Scientist: Which surface of the target does the binder cover?

Colleague: The target is a SnoaL-like domain-containing protein from Pseudomonadota. The minibinder lays two helices across its strands and neighboring loops, where hydrophobic side chains sit among charged ones.

Scientist: The target sequence is: MPGQAQHVIEQFWRIQDEGDYTKLAPLFAEDAVVEDPVWGTYRGREAILSFMTKMVEEMGNRKITFTVDEICGDDHACWARWTLHSPEGTRGGCGIYKVSDGHLTYYRDYMDPPAGE

The starting binder is: MTRRERRKERFLAQAGPKDRDIIEAIFDVLEANPDDEELEASGYRALRVIIREPRWLRRRERR

Structure prediction before any mutation:
């Protein structure tokens, strides 16, 4: 049986696939932290919602989409390996998530090197 | 030293200082579920992404 963190992240990715990233904000704890290697660190739901909105705009402008390859974890932590799709090709990555009381408290993305090393 | 402990140390040795807590969090999950082979395989796939990320994408501490 999947753990609680995995359930939350499955919902996260389902909402993301629907395209309205503003619906992701309630999944985060009030004091949650998101760390993105490109965009920086965001603290709290309001900052995180602002980041999600900006990310959706940039994805549209650059014709980028993400698909999830696997989600695994327990009651407290979860990881999701994903693939970024763009006109230039694909690139892998992984998100690491921590959950408490049914809400995300921490999220950090990692990205694979470009193809060809 | 067990096989899992040896692998953990190898990942930690390849990580930057800011990635240590994340690698340990993944291993905490694996250690809590030692008989779940699919979970372990998935965890190692995630760990390999973490140690392969280009250093230029991560913020660096200045000394």
């Amino acid at each position: 049986m999947p753990g609680q963190a995995q359930h939350v992240i499955e919902q996260f990715w389902r909402i993301q696939d629907e395209g309205d990233y503003t619906k992701l904000a309630p999944l985060f704890a009030e004091d949650a932290v998101v760390e993105d290697p490109v965009w920086g660190t965001y603290r709290g739901r309001e900052a995180i919602l602002s980041f999600m909105t900006k990310m959706v705009e940039e994805m549209g402008n650059r014709k980028i989409t993400f698909t999830v390859d696997e989600i695994c974890g327990d009651d407290h932590a979860c990881w999701a390996r994903w693939t970024l799709h763009s006109p230039e090709g694909t690139r892998g990555g992984c998100g690491i998530y921590k959950v408490s009381d049914g809400h995300l408290t921490y999220y950090r993305d990692y990205m694979d090197p470009p193809a060809g090393e | 030293m067990t096989r899992r402990e040896r692998r953990k140390e190898r990942f930690l040795a390849q990580a930057g200082p800011k990635d240590r807590d994340i690698i340990e969090a993944i291993f905490d999950v694996l250690e809590a579920n030692p008989d779940d082979e699919e979970l372990e395989a998935s965890g190692y796939r995630a760990l390999r992404v973490i140690i392969r990320e280009p250093r230029w994408l991560r913020r660096r501490e200045r000394r």

Colleague: All structures and mutation effects here are inferred from a model's predictions, not measured.

Scientist: What happens to the binder with S42->L, A46->L, I50->F and L57->Y?

Colleague: It is predicted to bind far more weakly, with no reliable placement. S42 originally hydrogen-bonds to target E70 and W79, which leucine's side chain cannot do. Added bulk may also crowd the interface.

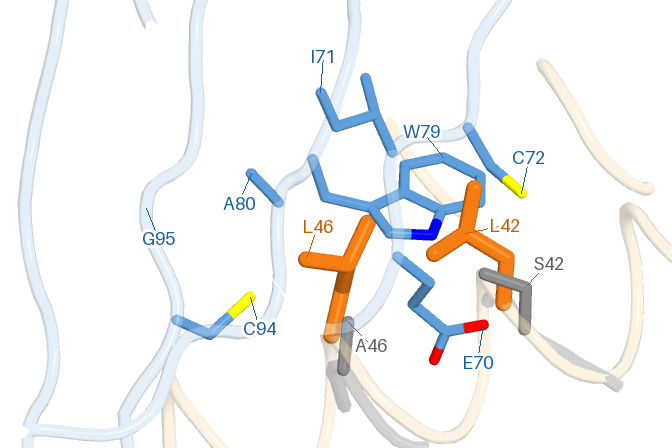
S42->L and A46->L are overlaid on the earlier pose near target E70 and W79, with old side chains gray, new ones orange and target residues blue. Here and below, any dashes link polar atoms that lie close in one sampled model; only those that persist from model to model count as bonds in the text.

Scientist: And I22->F, V29->T and R45->N?

Colleague: That scores far below the starting design. F22 reaches target K98 but gives up R108 and Y110. N45 loses the salt bridge to target E70, and T29's new hydrogen bond to target D74 apparently cannot compensate.

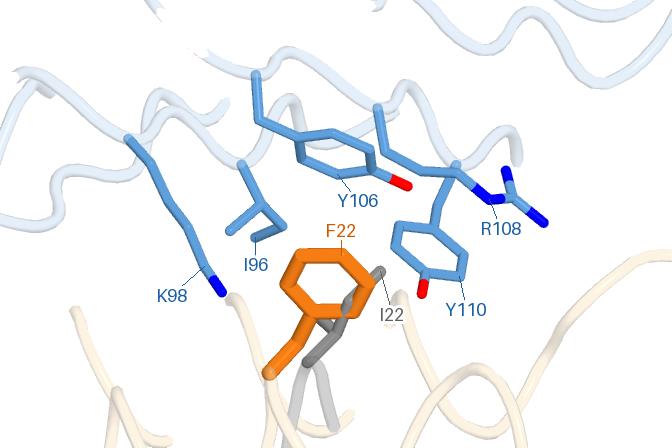
I22->F is shown with target I96, K98 and Y106.

Scientist: What about I26->E, V29->L, N33->R and A46->V?

Colleague: They are strongly disfavored by the calculation, and the pose becomes uncertain. I26, V29 and A46 all lie against target W79 beforehand, so putting a charge beside that ring may be costly.

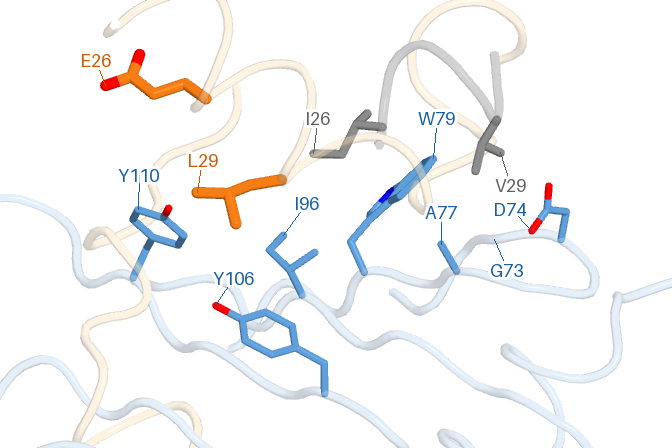
V29->L and I26->E are overlaid on the earlier pose near target D74 and W79.

Scientist: How do L39->M, I50->V and E53->Y fare?

Colleague: This is expected to be a stronger binder, and becomes the running best. M39 stays on target C72 and W79, while V50 keeps Y110 but leaves I96. Y53 trades a salt bridge with target R108 for light contact with P37 and M111. Binder D19 now pairs with R108, and binder W56 reaches target P114, which may offset the losses.

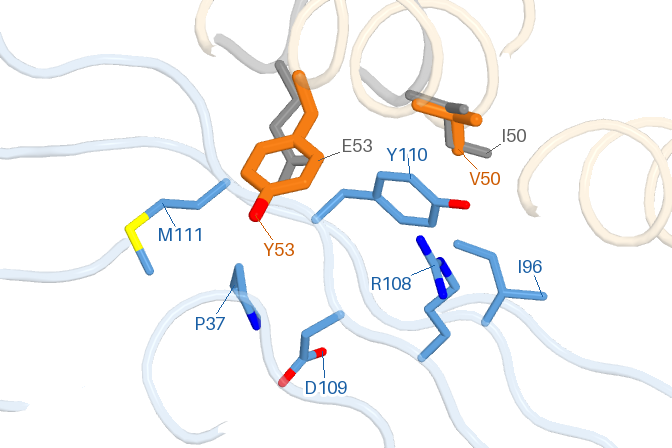
E53->Y and I50->V are shown with target P37, R108 and Y110.

Scientist: From there, K18->Q, S42->I, G43->K and Y53->M?

Colleague: The set is predicted to be very damaging, leaving no dependable pose. Q18 removes a positive charge near target R108, but isoleucine lacks S42's hydrogen-bonding hydroxyl, one possible cause.

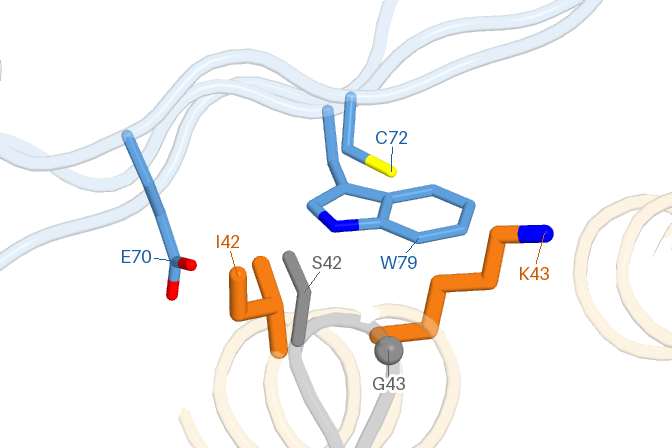
S42->I and G43->K are overlaid on the earlier pose near target E70 and W79.

Scientist: What does the step with D19->N, L30->S, R45->P and V50->D give?

Colleague: A much weaker binder is expected, and the model cannot place it. The mutations remove the charges paired with target R108 and E70, put proline in a helix, and introduce an acid where valine meets target Y110.

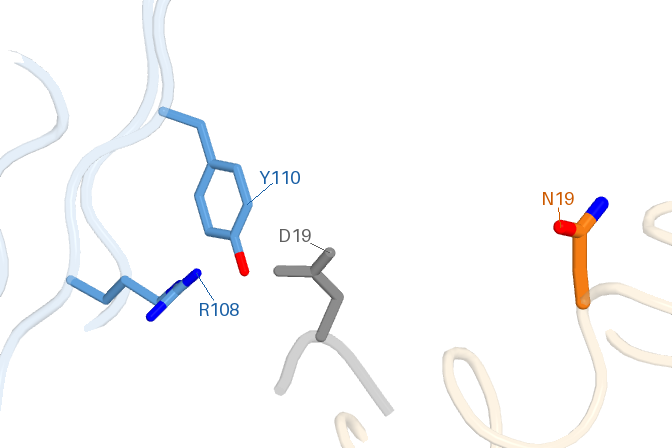
D19->N is overlaid on the earlier pose near target R108 and Y110.

Scientist: And D19->N with L30->D and V50->I?

Colleague: It scores below the running best. Neutral N19 keeps the hydrogen bond to target Y110 but loses the R108 salt bridge, and D30 leaves target W79. Those losses probably outweigh I50 regaining target I96.

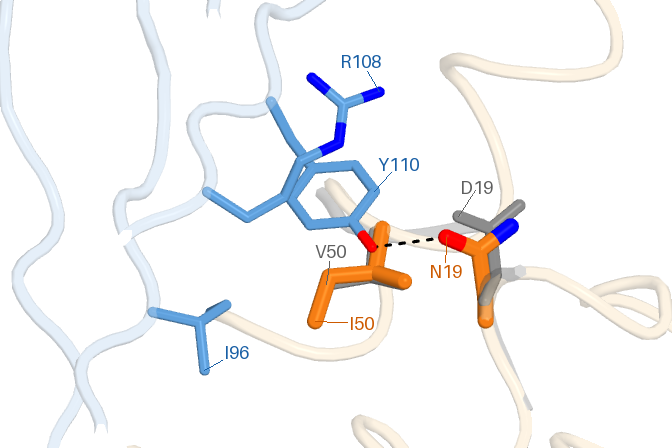
D19->N and V50->I are shown with target I96, R108 and Y110.

Scientist: What about V29->N, M39->V, R45->Y and W56->Y?

Colleague: Binding is predicted to be far weaker. N29 hydrogen-bonds to target G73, and Y45 to G93 and D112, but the E70 salt bridge disappears. Shorter V39 only grazes target C72 and W79, and Y56 loses target E117.

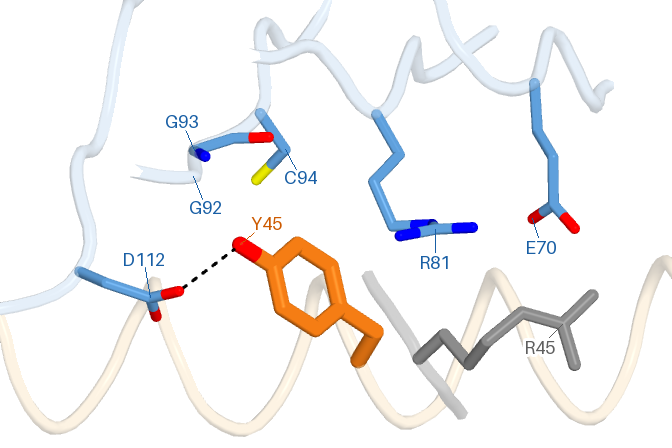
R45->Y is shown with target E70, R81 and D112.

Scientist: How about D19->I, I22->L and R59->L?

Colleague: The calculation disfavors them. L22 keeps the same partners, and R59 has little contact to lose. The likelier cost is I19, which can form neither the salt bridge to target R108 nor the hydrogen bond to Y110.

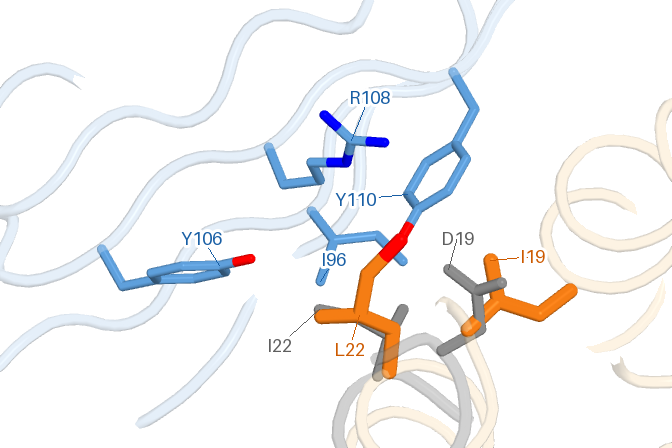
I22->L and D19->I are shown with target Y106, R108 and Y110.

Scientist: And I26->V, V29->A, V49->I and W56->Y?

Colleague: These are predicted to be tolerated, with little change, so the running best stays. V26 adds target I96 and I49 adds R81, while A29 loses target G73 and A77, and Y56 loses E117. Gains and losses may cancel.

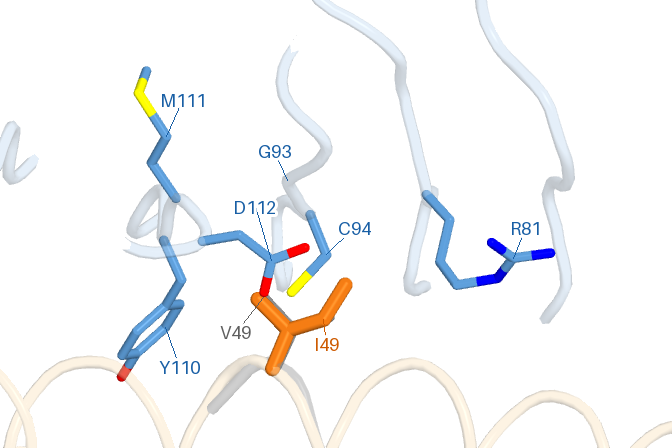
V49->I is shown with target R81, C94 and Y110.

Scientist: What follows from L30->V, S42->T, A46->R and R63->P?

Colleague: A severe drop in predicted binding, without a trustworthy pose. Threonine retains a hydroxyl, but its extra methyl may fit poorly. Alternatively, long, charged R46 may not fit where alanine meets target W79.

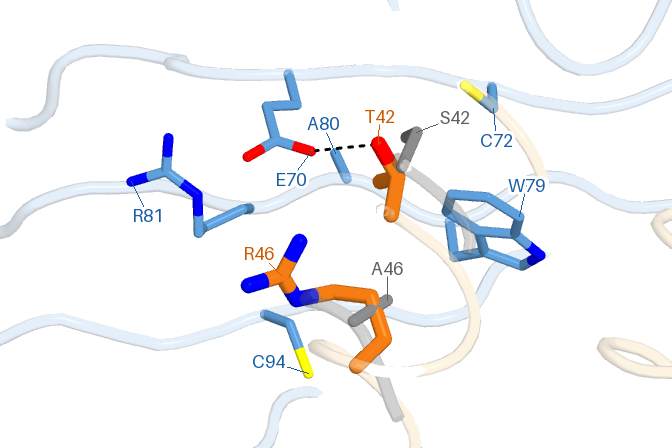
A46->R and S42->T are shown near target E70, W79 and R81.

Scientist: What about A25->V, I26->F and V50->I?

Colleague: That scores about level with the running best and is not kept. V25 and F26 both reach target I96, and I50 adds C94. Extra hydrophobic contact alone apparently need not help.

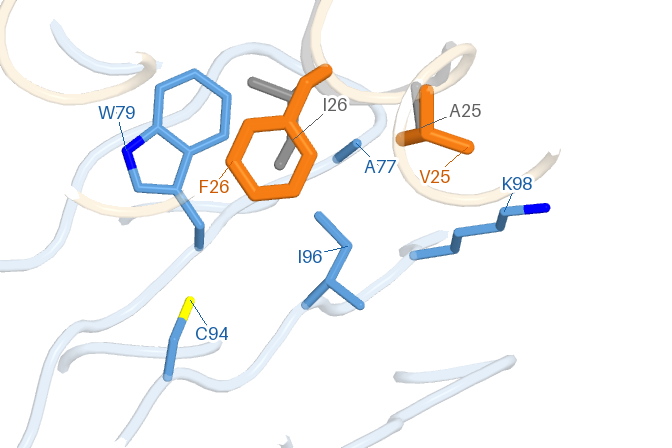
I26->F and A25->V are shown with target W79, I96 and K98.

Scientist: And D19->W, R45->V and V50->F?

Colleague: They are predicted to be highly damaging. W19 still touches target R108, V45 still touches R81, and F50 adds C94. However, the salt bridges to target R108 and E70 both vanish, suggesting that nonpolar contact is a poor substitute.

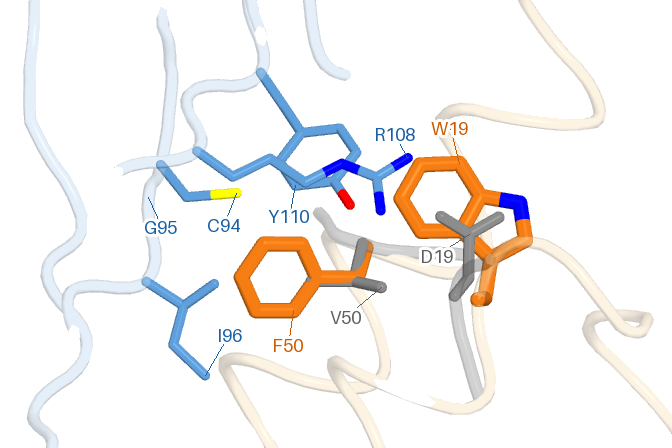
D19->W and V50->F are shown with target C94, R108 and Y110.

Scientist: How does the step with I22->F, V50->A and R52->F go?

Colleague: It is expected to be a weaker binder. A50 still meets target Y110, but F22 loses Y106 and R108. F52 gives up the salt bridge to target D112 and merely brushes P113.

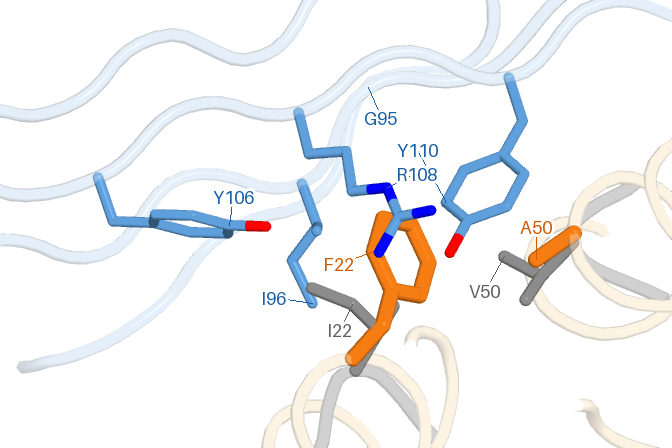
I22->F and V50->A are shown with target I96, Y106 and Y110.

Scientist: What of I22->M, G43->V, A46->L and R59->E?

Colleague: This is disfavored by the calculation. V43 and L46 add hydrophobic contact around target W79, yet binder S42 loses target C72, perhaps displaced by the bulk. M22 exchanges target R108 and Y110 for K98.

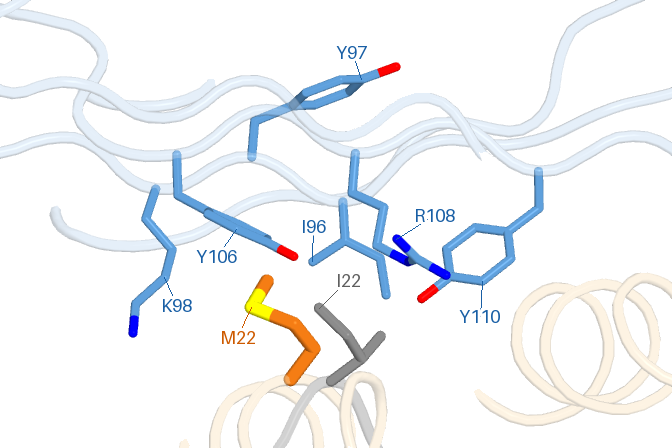
I22->M is shown with target I96, K98 and Y106.

Scientist: And A25->L, L30->I, V49->A and W56->Y?

Colleague: This is predicted to bind more tightly, and becomes the running best. L25 reaches target A77 and K98, where alanine only skims K98. Y56 stays against target P113, P114 and E117, though without the hydrogen bond. I30 and A49 lose contact, while binder V50 gains target I96 and P54 gains Y110. The helices may seat better, but no single mutation can be credited.

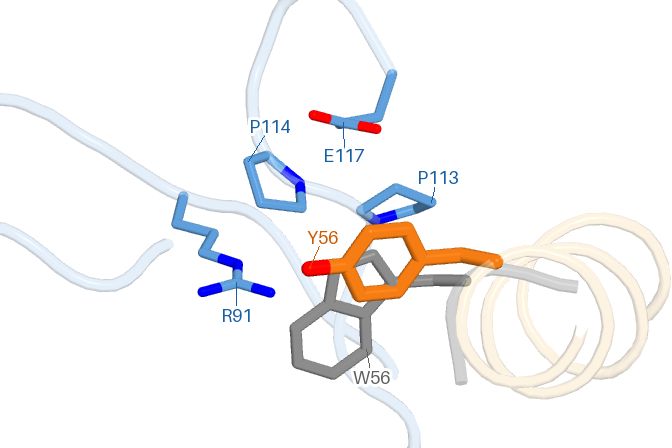
W56->Y is shown with target P113, P114 and E117.

Scientist: What about I22->D, V29->M, A49->F and Y56->M?

Colleague: That scores below the running best. M29 and F49 broaden their contacts, and D22 hydrogen-bonds to target Y106 and Y110, but places a charge against hydrophobic I96. M56 leaves the target's proline loop, and binder Y53 loses target P37 and M111.

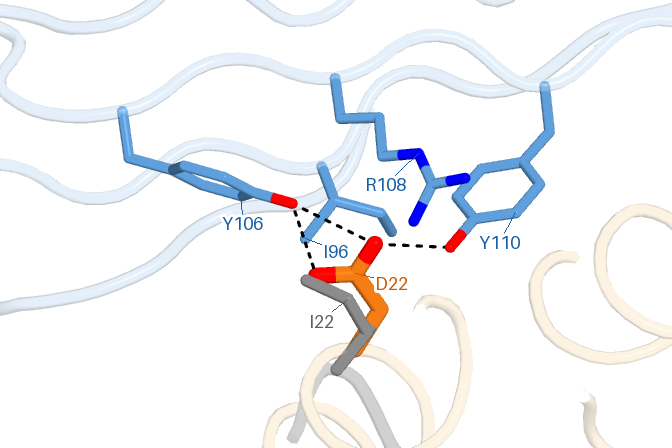
I22->D is shown with target I96, Y106 and Y110.

Scientist: Which design comes out best overall?

Colleague: The one combining L39->M, I50->V and E53->Y with A25->L, L30->I, V49->A and W56->Y. It is predicted to bind more tightly than the start, with a confidently modelled interface.

Its sequence is: MTRRERRKERFLAQAGPKDRDIIELIFDVIEANPDDEEMEASGYRALRAVIRYPRYLRRRERR

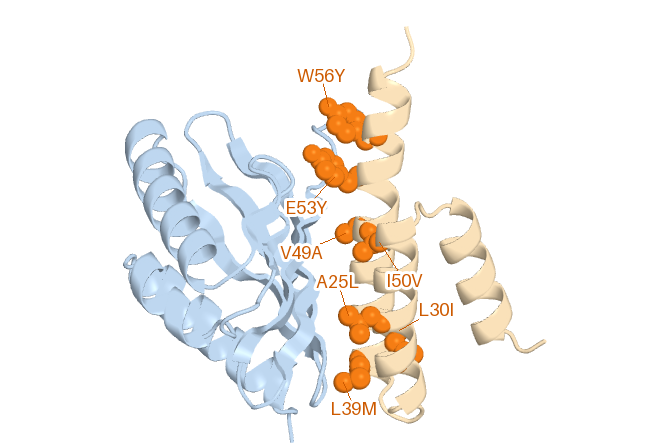
The final complex shows the target in pale blue, the binder in pale orange and side chains differing from the start as orange spheres.

Scientist: So what does this target want from a binder?

Colleague: The predictions favor a hydrophobic core with polar anchors. Binder I26, V29, M39 and small A46 surround target W79, binder I22 and V50 cover target I96, and binder L25 reaches target A77 and K98. Aromatic Y53 and Y56 suit the target's proline-containing loops.

The anchors are an acid at binder 19 for target R108, serine at 42 for E70 and W79, and arginines at 45 and 52 for E70 and D112. Every variant replacing one of those, or I22, scores lower, although mutations always come in groups, so individual roles are inferred. The predictions argue against losing those anchors, burying charges in the core, or enlarging binder positions 42 and 46.